Engineer: The target is the bacterial trans-acting regulatory protein HvrA: MSAIELDTMSLDELKKLRKDVDAAIKSFEDRKKKAALAELEAKAAELGFNLSDLTGAAAKGRKVNPPKYRHPENPETTWSGRGRQPDWFKEALAAGTKPEDMLIVKA

The starting minibinder is: SPEGRREIEEAREYLRALARVPRPTRRDVINALRYFLSVAGRLWDEFTVAESEEHVAFLITILDNWARANQ

Co-folded model of the target and the binder:
Amino acid sequence: MSAIELDTMSLDELKKLRKDVDAAIKSFEDRKKKAALAELEAKAAELGFNLSDLTGAAAKGRKVNPPKYRHPENPETTWSGRGRQPDWFKEALAAGTKPEDMLIVKA
Amino acid sequence: SPEGRREIEEAREYLRALARVPRPTRRDVINALRYFLSVAGRLWDEFTVAESEEHVAFLITILDNWARANQ
Repeated sequence: MSAIELDTMSLDELKKLRKDVDAAIKSFEDRKKKAALAELEAKAAELGFNLSDLTGAAAKGRKVNPPKYRHPENPETTWSGRGRQPDWFKEALAAGTKPEDMLIVKA
Repeated sequence: SPEGRREIEEAREYLRALARVPRPTRRDVINALRYFLSVAGRLWDEFTVAESEEHVAFLITILDNWARANQ
């Protein structure tokens, strides 16, 4: 296979080659990024998580709001802090519990 | 974009803060990962390969720390 002889190419041929190289670089970059995600999925699977559905949905760019507050007595009940306040949150406030004392993440 | 960089840093801080919570549940970890991945997914095409690999390495470190804490 002869080396590419750039000096014999027309300007239009050089521009086509540049576009083809740019596309190949992007395809290479996309493959590298997918491999990194596969490494994450493999690690999560070792720990019992199935992230493949989450990474597929995340690639579609949907916004997710993390839980912000936890019910004082029921650890499975949480609220993102967005939208209408849950009745349990209002009841906790009425009972004197402060919002900062219900934060899942206190930093 | 500046907004995107701020959003991804906020998501990383949430994960760091969760790592300091004693005995986080599996659901806490799943919800935190879902949150981070939603932000990263919206920004994915803006990330360089190096940035993408760094964010993945960060997540793997968080998972490893969680696994050690819950042995």

Analyst: All structures and changes in binding discussed here are computed predictions, not experimental observations.

Engineer: What does R27V, in the binder's second helix, do?

Analyst: It leaves the predicted stability of the complex about the same. Binder R27 forms a salt bridge with target E76, and valine rests against that same glutamate, while binder L37 picks up target L54. The charge pair therefore seems dispensable. The starting design remains the parent sequence.

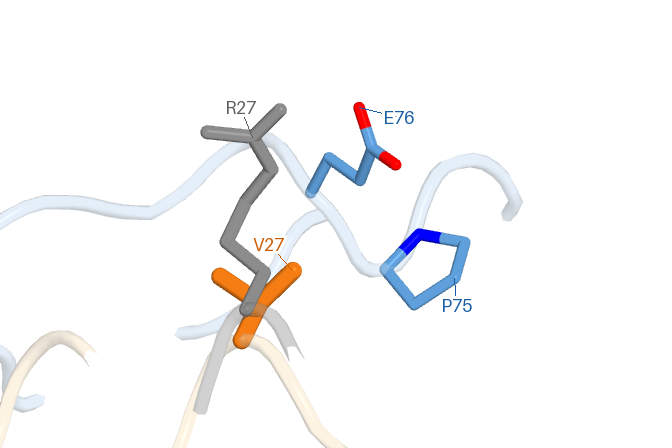
Binder R27V beside target P75 and E76, with the old side chain gray, the new one orange and target residues blue. These views use one predicted model apiece and draw its polar contacts as dashes; the text counts only contacts that most of the models share.

Engineer: And A17I+L59K, in the first and third helices?

Analyst: No real change in stability is predicted. Isoleucine keeps alanine's contact with target V105 and extends to K106. Lysine lies against target L40 as leucine does, plausibly using its hydrocarbon stem. Binder L33 gains hydrophobic partners, but binder R26 loses its hydrogen bonds to the target backbone, so gains and losses may cancel. Neither replacement is kept.

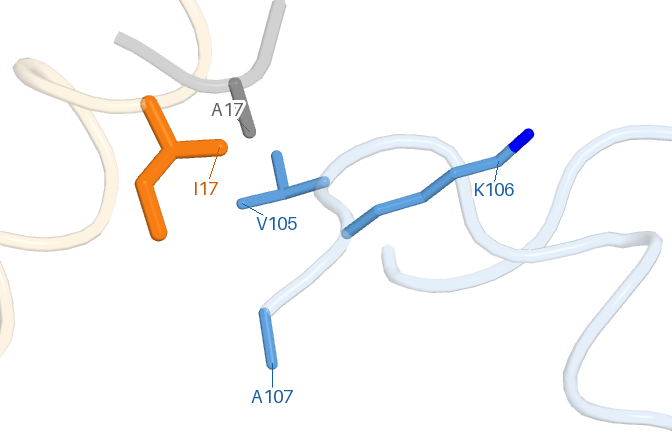
Binder A17I with target V105, K106 and A107.

Engineer: How does A67Y in the third helix fare?

Analyst: The complex is predicted to be about as stable as before. Alanine and tyrosine both touch target L47, but in the variant binder L63 no longer does. The ring appears to redistribute the packing around that leucine without improving it. The parent sequence stands.

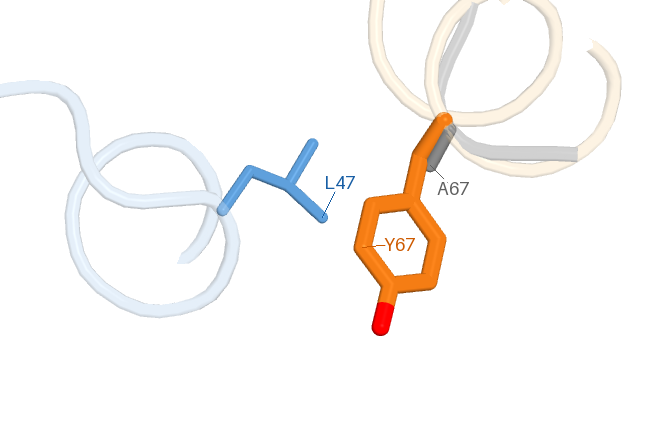
Binder A67Y with target L47.

Engineer: What about Y35R in the second helix?

Analyst: That is predicted to destabilize the complex, and it is dropped. Tyrosine lies against V64 and P66 in a target loop, whereas arginine finds no lasting partner, and binder A17 also loses target V105. In this parent sequence, a flat ring seems to suit that nonpolar patch better than a flexible, charged chain.

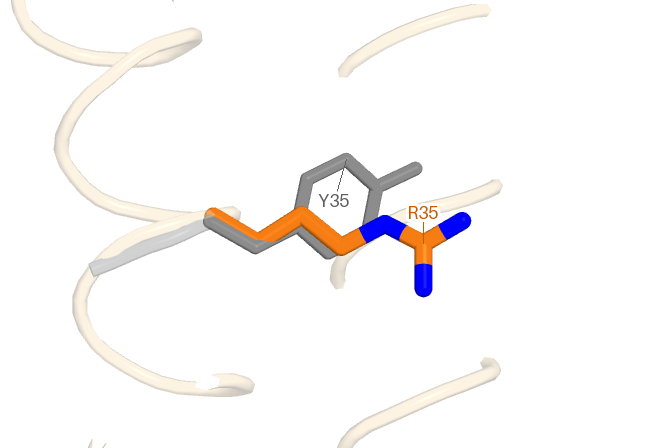
Binder Y35R, with the old binder superimposed on the new pose.

Engineer: What happens with R26D+S52E, in the second and third helices?

Analyst: The pair is predicted to destabilize the complex severely. In the parent sequence, R26 hydrogen-bonds to the backbone of target L47 and G48 and leans on G48 and F49, while S52 touches target K33. The variant cannot be placed reliably on the target, so its contacts are unknown. Aspartate lacks arginine's reach and hydrogen-bond donors, which might explain the loss, but the effects of the two replacements cannot be separated. Both are discarded.

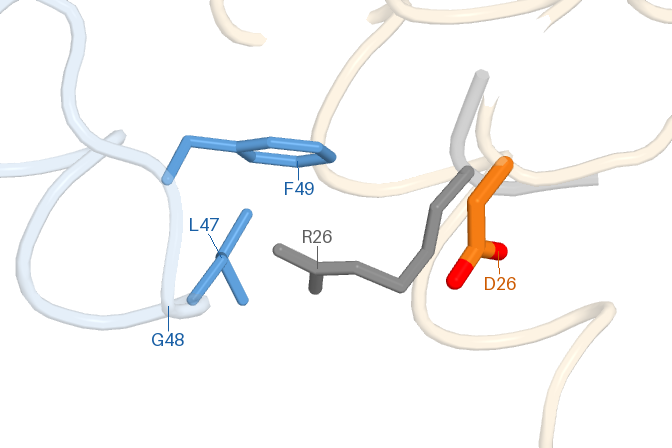
Binder R26D with target L47, G48 and F49.

Engineer: And G41E+V49P, also in the second and third helices?

Analyst: This variant is predicted to destabilize the complex, so it is set aside. Binder G41 only grazes target A58 and A59, while glutamate contacts A58 and hydrogen-bonds to the backbone of target G56. Proline retains valine's contacts with target E29 and K32 but loses K33. Elsewhere, binder L33 shifts from target L51 to L54, and binder L63 loses target A44. Disturbed packing may outweigh the new hydrogen bond, though either replacement could be responsible.

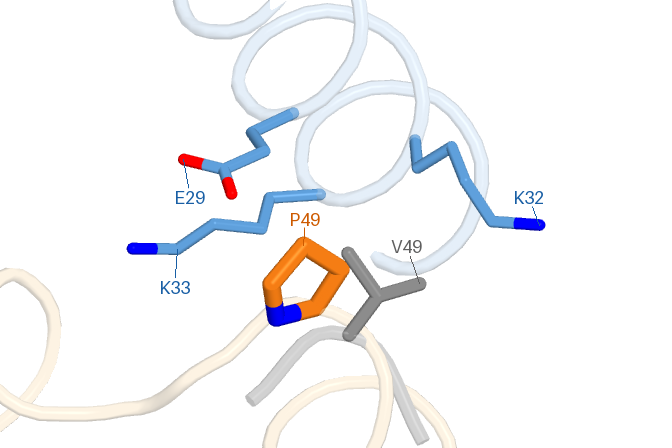
Binder V49P with target E29, K32 and K33.

Engineer: What does L37G in the second helix do?

Analyst: It is predicted to stabilize the complex greatly. Leucine sits against target T55, whereas glycine only brushes target L54 and A58. Its neighbors gain: binder L33 now reaches target L40 and F49, and binder F36 also meets L40. Some contacts disappear, including binder I60 with target L40 and the hydrogen bond from binder R26 to target L47. Glycine usually costs helix stability, so my inference is that removing the bulky leucine lets the surrounding hydrophobic residues fit better. This variant becomes the parent sequence.

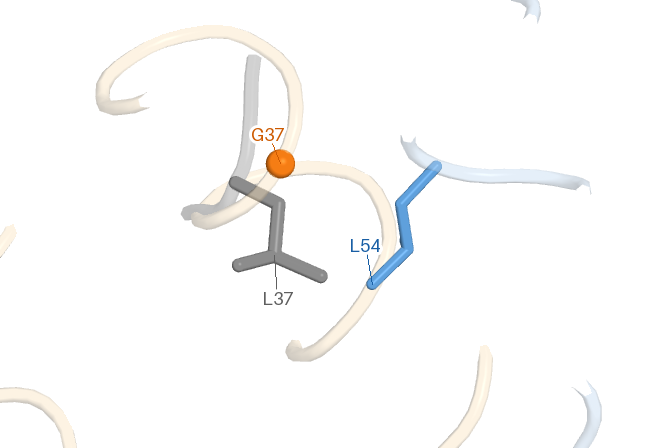
Binder L37G near target L54, with the old binder superimposed on the new pose.

Engineer: On that background, how does R34E in the same helix fare?

Analyst: Predicted stability hardly moves. Arginine and glutamate both lie against target L54 despite their opposite charges, suggesting that this contact depends on the carbon stem they share. R34 stays.

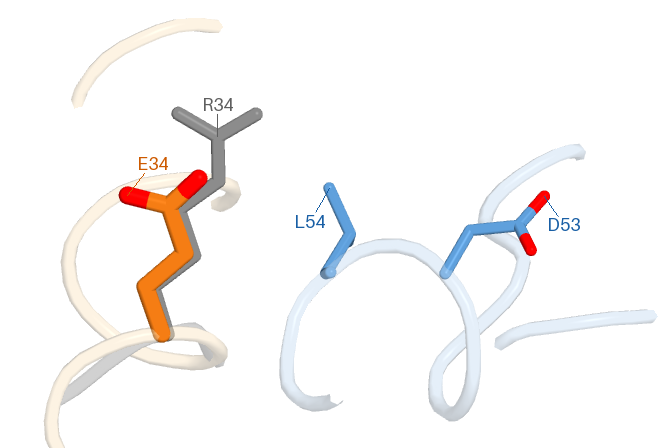
Binder R34E with target D53 and L54.

Engineer: What about V56S in the third helix?

Analyst: It is predicted neither to stabilize nor to destabilize the complex. Valine touches target A36 and L40, and the smaller serine keeps only A36. However, binder I60 regains L40, and binder W44 adds a hydrogen bond to target D30 and contact with K34, which may compensate. The replacement is not carried forward.

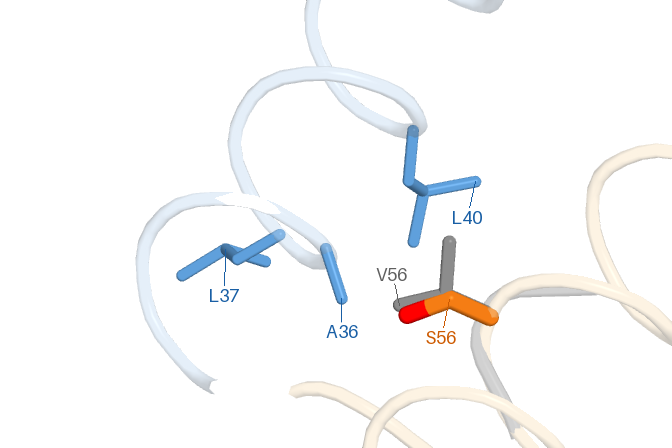
Binder V56S with target A36, L37 and L40.

Engineer: And T25F, in the loop before the second helix?

Analyst: This is predicted to destabilize the complex strongly. Threonine just skims target R70, P75 and E76, while phenylalanine presses against R70 and P75, and nearby binder residues gain contacts too. Farther along the helix, though, binder L33 and F36 both lose target L40, and binder S38 loses its hydrogen bond to the backbone of target R62. Accommodating the ring may pull the helix away from more valuable partners. The parent sequence keeps T25.

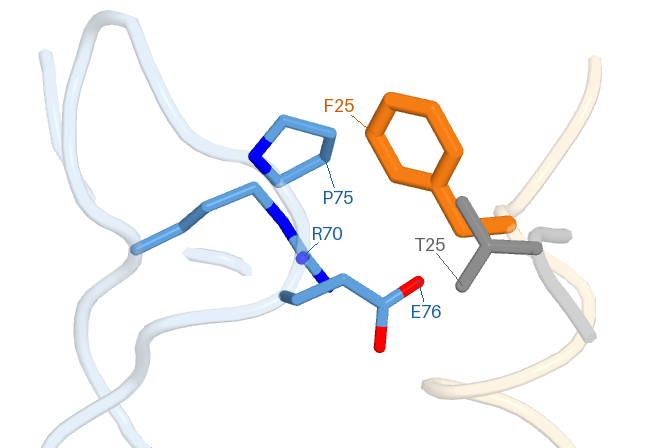
Binder T25F with target R70, P75 and E76.

Engineer: What comes of Y35R+S52L, in the second and third helices?

Analyst: The prediction is for essentially unchanged stability, and neither replacement is adopted. Arginine now keeps tyrosine's contact with target P66, and leucine touches target K33 as serine does. Binder D45 gains a salt bridge with target K26, while binder Y14 and R42 lose hydrogen bonds to the target backbone. The earlier cost of Y35R thus seems to depend on context, with either L37G or S52L possibly making the difference.

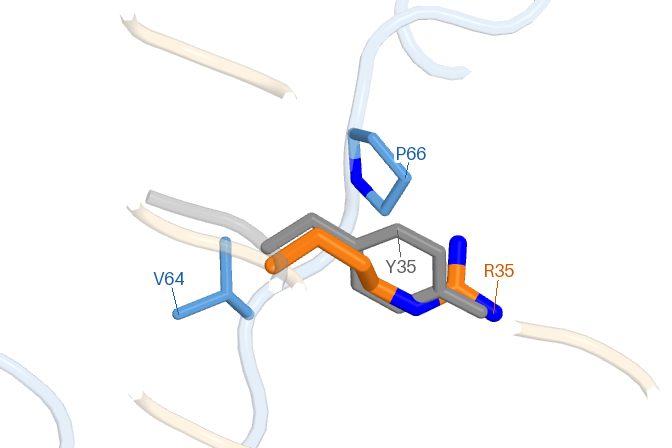
Binder Y35R with target V64 and P66.

Engineer: How about T25A, back in the loop?

Analyst: It is predicted to be neutral for the complex. Alanine has no persistent target contact where threonine has only marginal ones. Binder R34 gains target D53, and binder L33 loses target L40. Taken with T25F, this suggests that the position tolerates a small side chain but not a bulky ring. The parent sequence is unchanged.

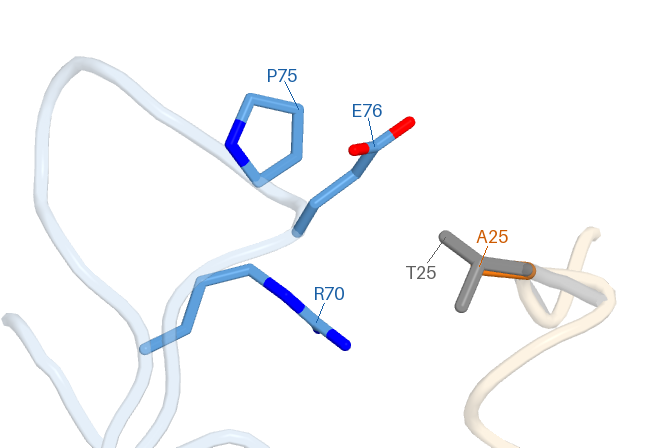
Binder T25A with target R70, P75 and E76.

Engineer: What does F47Y+V49P do, in the next loop and the third helix?

Analyst: Modelled stability stays level, so the pair is not kept. Binder residue 47 hydrogen-bonds to target K33 through its backbone, which works with either ring. Proline preserves valine's contacts with target E29 and K32 and adds K33. Its tolerance here hints that G41E accounts for the earlier loss, but the parent sequences differ, so that remains uncertain.

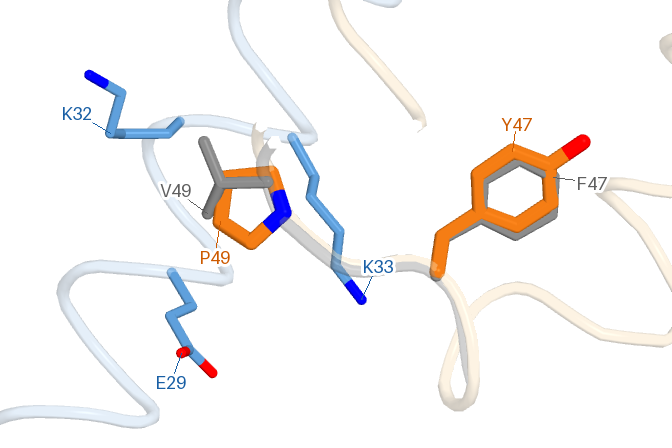
Binder F47Y+V49P with target E29, K32 and K33.

Engineer: And R27Y+N31G, both in the second helix?

Analyst: Together they are predicted to stabilize the complex. Tyrosine trades arginine's salt bridge with target E76 for packing against P75 and E76. Asparagine rests on target P67, which glycine scarcely reaches, and binder Y14 now packs against that proline. Binder R34 also gains target D53, although binder L33 loses target L40. Aromatic rings pair well with prolines, and glycine may make room for the target loop, but neither replacement can be credited alone. Both enter the parent sequence.

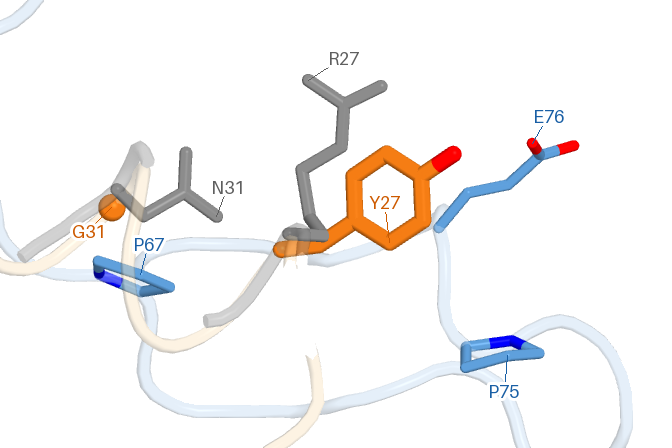
Binder R27Y+N31G with target P67, P75 and E76.

Engineer: How does Y14F in the first helix fare?

Analyst: The replacement is predicted to destabilize the complex. Phenylalanine still covers target P66 and P67, but without tyrosine's hydroxyl it cannot hydrogen-bond to the P67 backbone. With the other contacts unchanged, that bond is the likely reason. Y14 is retained.

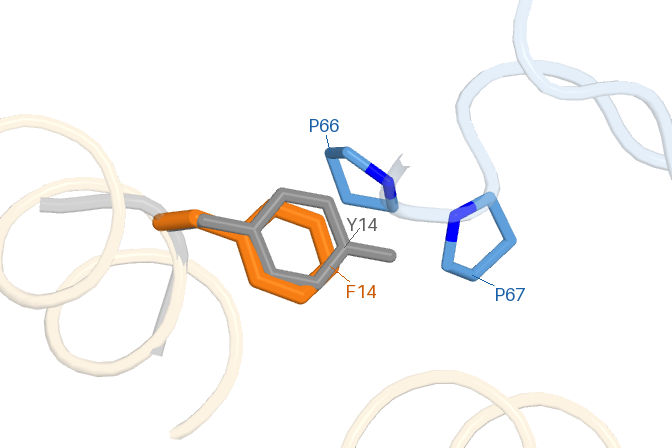
Binder Y14F with target P66 and P67.

Engineer: What about I30M in the second helix?

Analyst: It makes little difference to predicted stability. Methionine meets target F49 just as isoleucine does, so either hydrophobic shape seems acceptable. Binder L33 gains target L51, while binder R26 loses its hydrogen bond to target G48 and binder R34 its salt bridge with target D53. The parent sequence keeps I30.

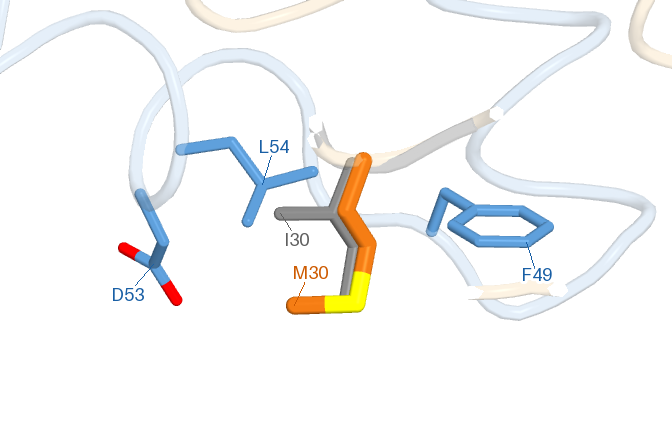
Binder I30M with target F49, D53 and L54.

Engineer: Which design comes out best overall?

Analyst: The variant carrying R27Y+N31G+L37G, which is predicted to stabilize the complex greatly relative to the start and has a confidently modelled interface. Its sequence is: SPEGRREIEEAREYLRALARVPRPTRYDVIGALRYFGSVAGRLWDEFTVAESEEHVAFLITILDNWARANQ

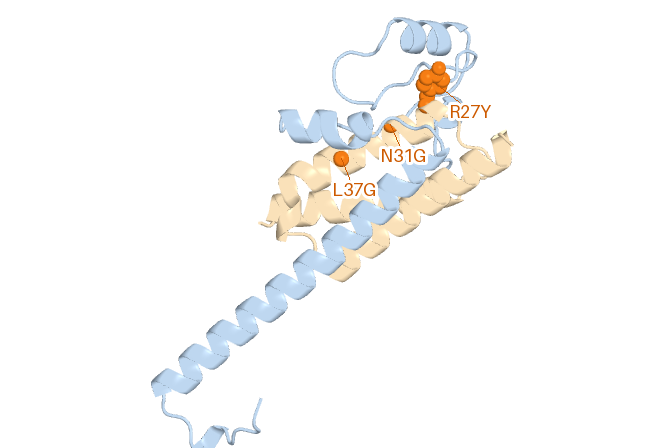
The whole final complex, with the target pale blue, the binder pale orange and side chains that differ from the start as orange spheres.

Engineer: So what does this target want from a binder?

Analyst: The predictions favor a hydrophobic face across the second and third helices. Binder V29, I30, L33, L63 and W66 gather around target F49, while binder F36, V56 and L59 cover target L40. Aromatic rings suit the target's loop prolines, with binder Y27 on P75, Y35 on P66, and Y14 on P66 and P67, where the hydroxyl also appears to matter. Polar contacts complete the site: binder R26 and S38 hydrogen-bond to the target backbone, and binder E7, D28 and D64 pair with target K63, R70 and K43, respectively. Many of these positions are never varied, so their importance is inferred from contacts alone.

The predictions also favor leaving room, with glycine at binder position 37, glycine at 31 when paired with Y27, and a small residue at 25. Larger side chains at 17 and 67 bring no evident benefit. They argue against a bulky ring at 25, removing the Y14 hydroxyl, the combinations R26D+S52E and G41E+V49P, and, at least in the starting background, arginine at 35.